User: The target is a CENP-V/GFA domain-containing protein from Pseudomonadota.

Target sequence: MSEKYFATGQCLCGKISYTIFAPPRVMSQCHCDDCRKATGTGHASNAFFKQQDVQIIGEPRSYDSVADSGSIVTRYFCPVCGSLLFGALGGIKNVLAVAVGSLDDSSWFKPSVIVYNKRKPHWDFMDPDIPTYAEMPPSVVKK

Starting nanobody sequence: EVQLVESGGGVVQPGGSLRLSCVASRIEHREFGMAWYRQTPGNQRDWLATINAGGRTAYADSVKGRFTVSRDNAKNTVYLQMNSLRPEDTALYYCRDNLFRYWGQGTLVTVSS

The two are predicted to dock like this:
Amino acid sequence: MSEKYFATGQCLCGKISYTIFAPPRVMSQCHCDDCRKATGTGHASNAFFKQQDVQIIGEPRSYDSVADSGSIVTRYFCPVCGSLLFGALGGIKNVLAVAVGSLDDSSWFKPSVIVYNKRKPHWDFMDPDIPTYAEMPPSVVKK
Amino acid sequence: EVQLVESGGGVVQPGGSLRLSCVASRIEHREFGMAWYRQTPGNQRDWLATINAGGRTAYADSVKGRFTVSRDNAKNTVYLQMNSLRPEDTALYYCRDNLFRYWGQGTLVTVSS
């Protein structure tokens, strides 16, 4: 009998898939330059989970970059189709960011914060009711 | 640098059992899980089993009920218990971290009468 889960997702080609067994700890959107370049859009939309709650099938590849804070951000993508799937933030253990666009059903995604709004392209409309910061505020992502 | 070392391979008769071990220098952080794969010459590596950071497991249909993955955090080691072995289980067996960045060198399992 299958264990109940919270959400599932996959890359475009389906070679990488995942199951998530608990609700996210944080949901956010980010307009920083790295997020825009990594996603190819005006912002990244991420839901953050405990790593222990995420089960991954398949073989993602990784790319490390250095954030403005000096921390290393590792992004995981499908090497076959290029879909961005996960992120890991240096200095924050046991947390995995999941790219919301890779979810099979993202209807539950309700971001509580938008960060790096000073880098937002004018054409990228965002929900005005979400708390928005010009840069990264303290405690956006809990350990 | 992450190093993965598989061990425990060998020659067994059909119906036999074998336990493989995978030691990883970085798995002591408990932020990563591990997956087991096997490969025969000229073929792609086949996924067999995964254990995540929280101890949750998943299995390929071909090994479900016969293979069990487990972990010992004190030893920074993940195991693959293989029961009811068949000749088609003959392969080079690999472990890989749960985020799938690193491969070990593999350990050979031969199932023959």

Expert: All structures and outcomes here are computed predictions, not measurements.

User: True or false: relative to the starting binder, A58->G would favor binding.

Expert: False; it is predicted to disfavor binding. Binder A58, in CDR2, only grazes target Q55 and I57, yet with glycine the binder cannot be placed reliably. Losing the methyl group may loosen the backbone in this particular design, but such faint contacts do not explain the result. The starting design remains the parent, the best so far, on which each step builds.

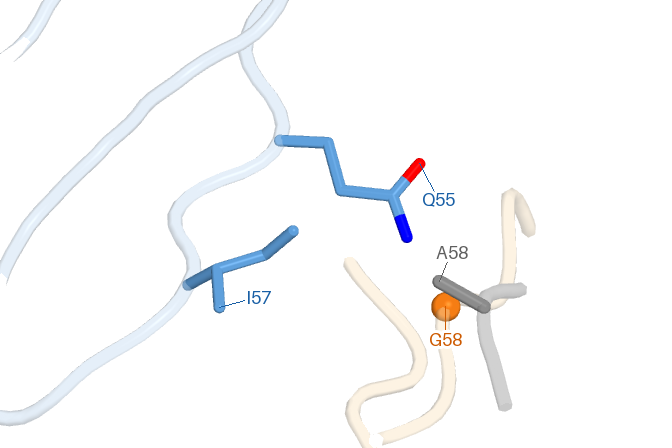
A58->G beside target Q55 and I57, with the old side chain gray, the new one orange and target residues blue. Here and below, any dashes link polar atoms that lie close in one sampled model; only those that persist from model to model count as bonds in the text.

User: What is the expected outcome of N52->Q relative to the parent?

Expert: Binding is likely impaired. Binder N52, in CDR2, hydrogen-bonds to the backbone of target Q52 and V54 and rests against Q55. Glutamine keeps the amide but yields no dependable pose. Its extra methylene probably pushes the amide out of register with backbone atoms that cannot easily move to meet it. N52 stays.

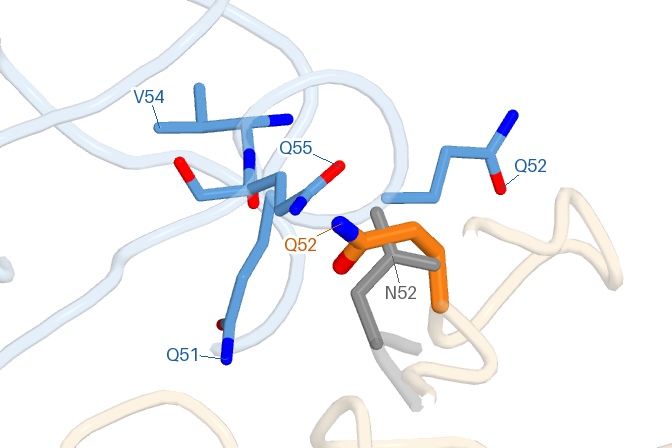
N52->Q with target Q51, Q52, V54 and Q55.

User: If G54->R + R56->I + F100->T were built, would it beat the parent?

Expert: Probably not; it is predicted to fall short. In the binder's CDR2, G54 brushes target Q52, while R56 forms a salt bridge with target E3 and lies against F21. Binder F100, in CDR3, has no consistent partner. The variant's placement is uncertain. Isoleucine cannot keep the salt bridge, a plausible cost, but this step does not separate the three mutations. None is kept.

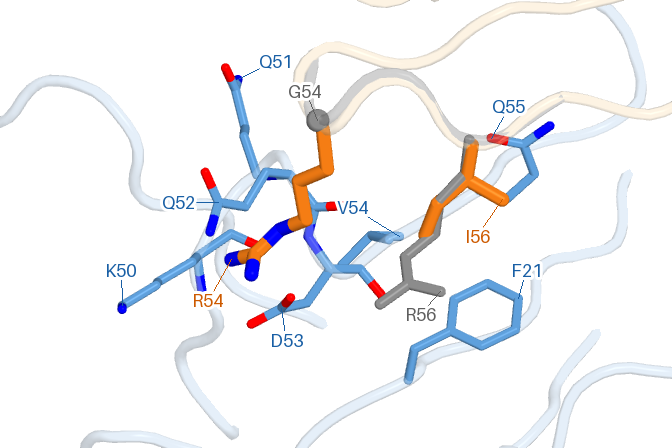
R56->I and G54->R, with the variant laid onto the parent's pose, near target F21 and K50 through Q55.

User: So if I introduce G54->L alone, does binding go down?

Expert: Yes, predicted binding drops. Glycine's light touch on target Q52 gives way to a complex with no clear arrangement. The loop may lack room for leucine, or need a backbone shape that glycine adopts most easily. The parent is unchanged.

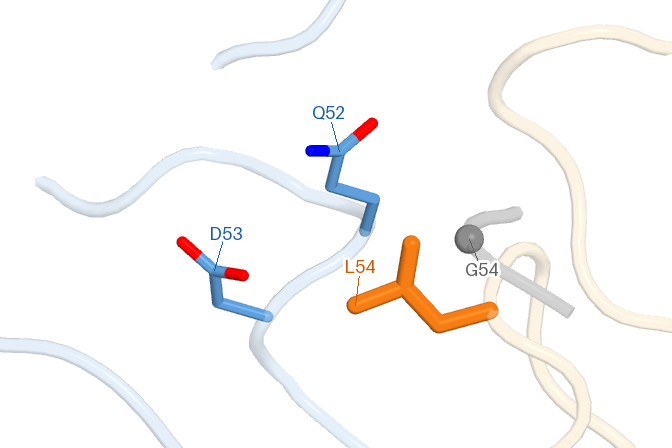
G54->L with target Q52 and D53.

User: Weaker or stronger: the binder with F100->L?

Expert: Neither, by prediction. Both phenylalanine and leucine lack a lasting target contact at this CDR3 position, so the aromatic ring seems dispensable. Elsewhere, binder R30 comes to rest on target A88, with no evident net benefit. The parent keeps F100.

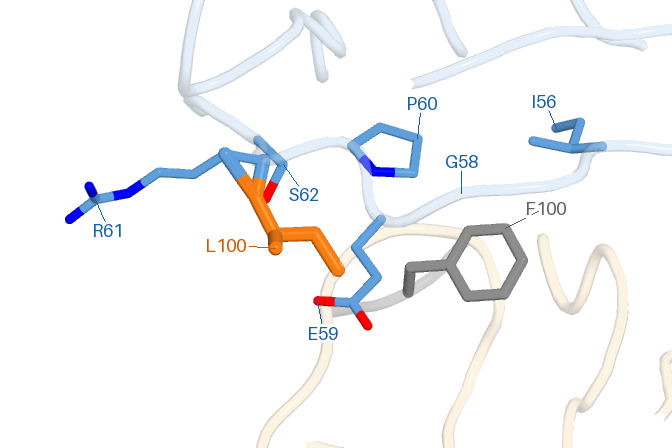
F100->L with target I56 and G58 through S62.

User: Does the T50->N + N52->G + A53->K variant hold onto the target as well as before?

Expert: No, it is expected to hold on less well. In the parent's CDR2, T50 skims target Q55 and I56, N52 bonds to the target backbone, and A53 sits against target Q52. The variant has no trustworthy pose. Glycine removes the bonding amide, which could account for the loss, though the other two mutations may contribute. All three are dropped.

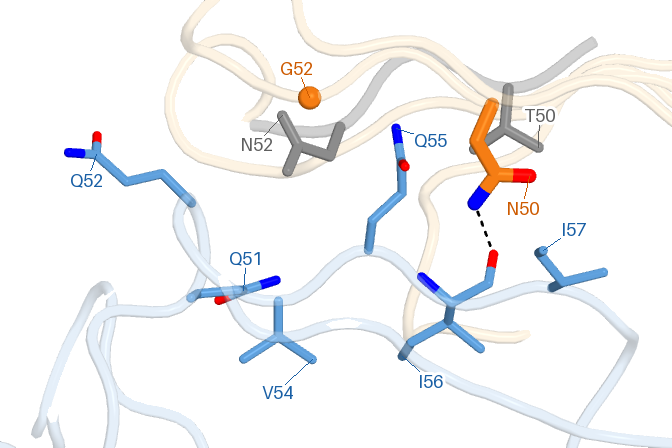
N52->G and T50->N with target Q51, Q52 and V54 through I57.

User: True or false: G54->S would favor binding over the parent.

Expert: False; modelled binding is worse. Glycine lies just within reach of target Q52, and with serine the binder's position becomes uncertain. Since even a small polar side chain fares poorly, backbone shape or very tight spacing seems a likelier explanation than leucine's greasiness. G54 stays.

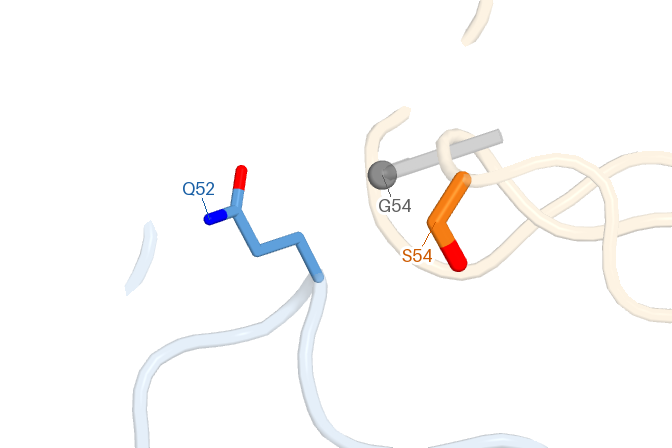
G54->S beside target Q52.

User: Report the expected outcome of F100->Q relative to the parent.

Expert: Binding is likely comparable. Glutamine, like phenylalanine, finds no regular partner on the target. Aromatic, aliphatic and polar residues fare alike here, suggesting that binder position 100 contributes little in this parent. The mutation is not carried forward.

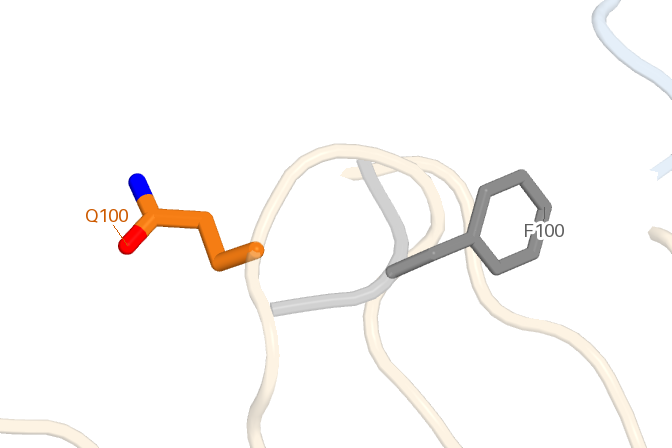
F100->Q, with the old binder laid onto the new pose and no target residue near enough to draw.

User: Assuming the A58->W variant were built, would it beat the parent?

Expert: Probably not; it is computed to bind less well. Alanine makes glancing contact with target Q55 and I57, whereas tryptophan leaves no convincing pose. Its large ring may not fit beside that target strand. The parent stands.

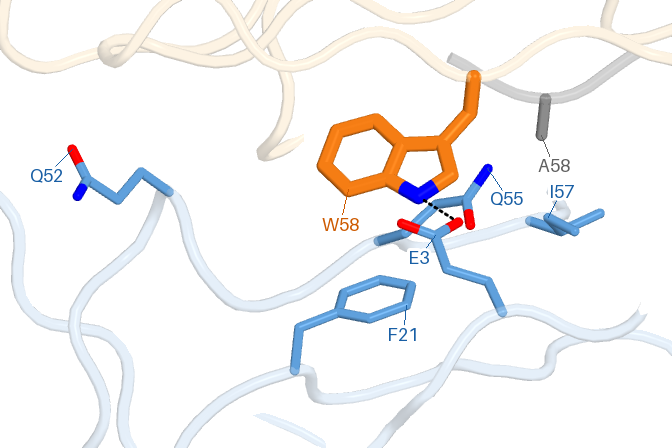
A58->W with target E3, F21, Q52, Q55 and I57.

User: If I introduce N98->A + F100->V + R101->W, does binding go down?

Expert: Yes, it is predicted to drop. In the binder's CDR3, N98 grazes target I56, F100 has no stable contact, and R101 leans on target S62. The variant cannot be positioned with confidence. Given the earlier tolerance at position 100, replacing the two polar residues with hydrophobic ones is the likelier cause, though neither is tested alone. None is kept.

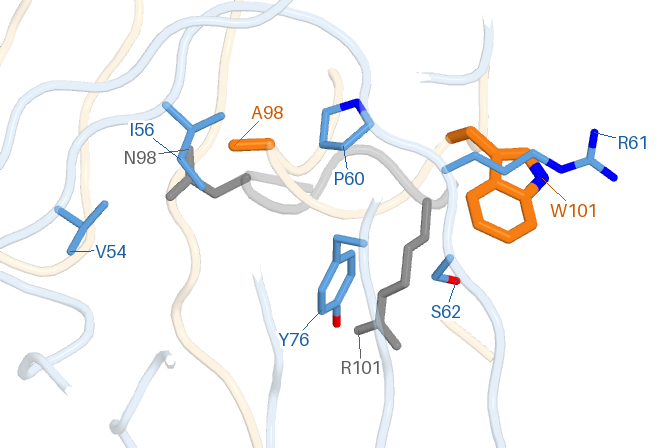
R101->W and N98->A with target I56, P60, R61, S62 and Y76.

User: Weaker or stronger: the binder with G33->L?

Expert: Stronger, in the prediction. Binder G33, in CDR1, has no steady contact, but leucine reaches target I56. Two branched hydrocarbon side chains can shield each other from water, which probably explains the gain, even though binder framework residue W103 loses contact with target E59. This variant becomes the parent.

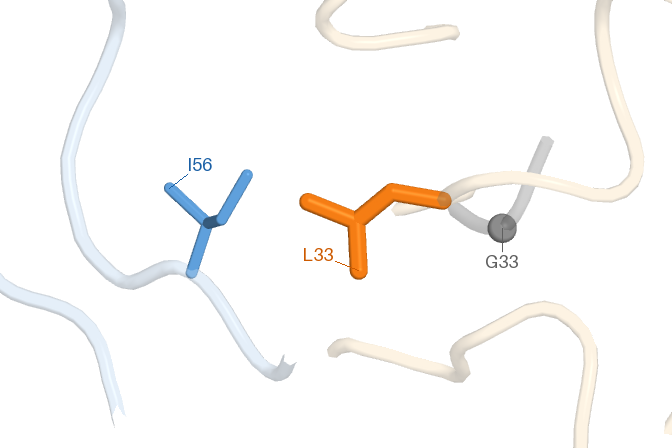
G33->L beside target I56.

User: With T57->V added, does the binder still hold on as well?

Expert: Yes, and it is predicted to do even better. At this CDR2 position, threonine and valine both just brush target Q55, while binder A53 gains a contact with target Q51. Swapping a hydroxyl for a methyl preserves the branched shape and may help seat the loop, but the residue's own contacts do not explain the improvement. V57 joins L33 in the parent.

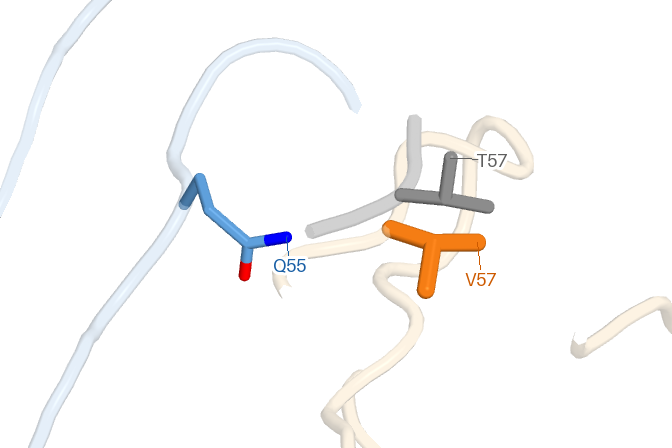
T57->V beside target Q55.

User: True or false: on this parent, G54->Q would favor binding.

Expert: False; predicted binding is far worse. Glycine again lightly touches target Q52, and glutamine gives no reliable placement. Leucine, serine and glutamine differ in size and polarity, yet each loses as a single mutation, suggesting that the loop needs glycine itself. G54 is retained.

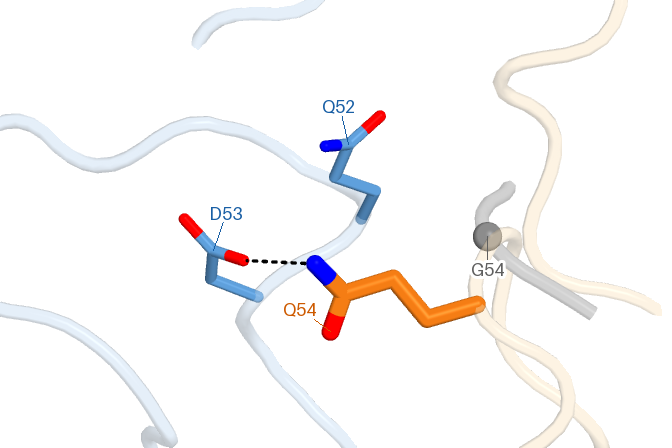
G54->Q with target Q52 and D53.

User: What is the expected outcome of F32->S + F100->T + R101->S?

Expert: Binding is likely improved. In the current parent, CDR1 residue F32 lies against target Q51, I56 and L96; serine only grazes Q51. Binder F100 has come to rest on target E59 and P60, contacts that threonine gives up. Binder R101 now has a salt bridge with target D64, whereas serine merely skims P60. Binder R96 also loses its salt bridge to target E59.

In return, binder E31 gains a backbone hydrogen bond to target Q51 and contact with N94. Smaller side chains may let the loops settle differently, but with so much lost, the contacts do not readily explain the gain, and no single mutation can be credited. All three enter the parent.

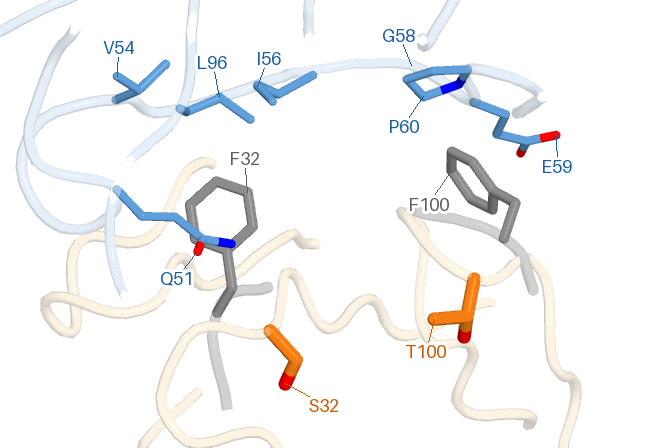
F32->S and F100->T with target Q51, I56, E59, P60 and L96.

User: If A58->G were built on this parent, would it bind better?

Expert: Most likely, yes, according to the prediction. Binder A58 sits against target I57 here, while glycine only brushes Q55, I56 and I57, and the pose shifts. Binder L33 gains contact with target P60 and Y76, and binder A35 with target E59. Binder E31 loses its contacts with target Q51 and N94, and binder N52 its bond to the backbone of target Q52.

The same mutation is unfavorable in the first step. Removing the methyl may allow a shift that pays off only once other changes, perhaps L33, are present. G58 is kept.

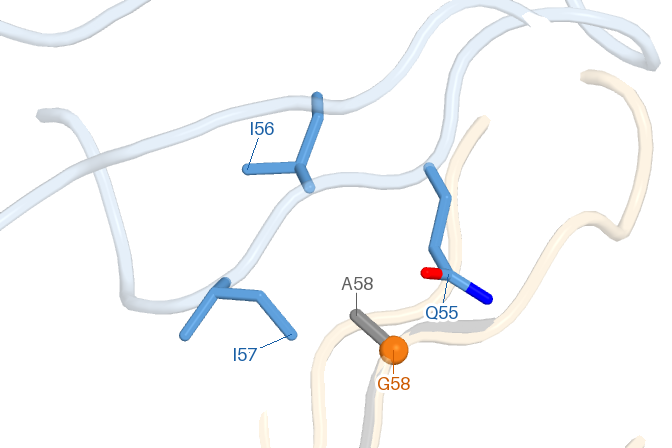
A58->G, with the old binder laid onto the new pose, beside target Q55, I56 and I57.

User: Which design is best overall?

Expert: The one carrying F32->S + G33->L + T57->V + A58->G + F100->T + R101->S. Its predicted binding is far better than the starting design's, with moderate confidence in the modelled interface.

Final sequence: EVQLVESGGGVVQPGGSLRLSCVASRIEHRESLMAWYRQTPGNQRDWLATINAGGRVGYADSVKGRFTVSRDNAKNTVYLQMNSLRPEDTALYYCRDNLTSYWGQGTLVTVSS

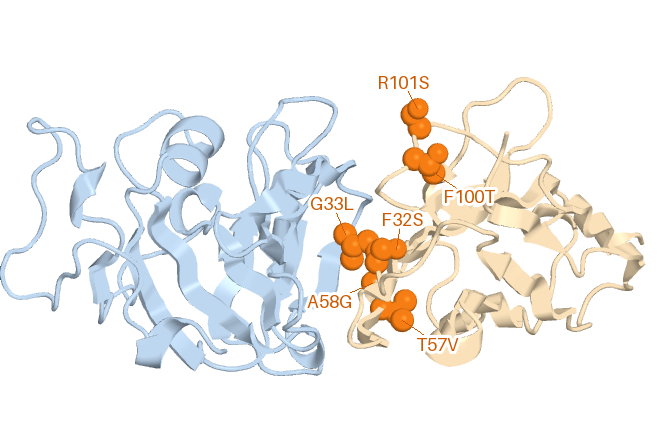
The final complex, with the target pale blue, the binder pale orange and side chains that differ from the start as orange spheres.

User: What does this target want from a binder?

Expert: The predictions favor a hydrophobic side chain, here leucine, at binder position 33, against target I56, P60 and Y76. Binder W47 adds aromatic packing on target I57 and G58.

Polar contacts surround this patch. Binder position 52 favors asparagine's short amide, which in the final design bonds to the backbone of target Q51 and V54. Binder T50, V57 and N98 hydrogen-bond to target G58, Q55 and S62 respectively, V57 through its backbone. Binder R56 pairs its positive charge with target E3 and lies on F21. Target E59 takes a hydrogen bond from binder Y37 and, in the final model, again a salt bridge from binder R96, although that arginine sits near the like charge of target R61. Most of these roles rest on modelled contacts rather than isolated mutations.

The predictions argue against replacing binder G54, lengthening N52 or putting a bulky ring at 58. They favor small polar residues at binder positions 32, 100 and 101 as a set, and glycine at 58 only in the later design, so a mutation rejected once can be worth retrying after the interface changes.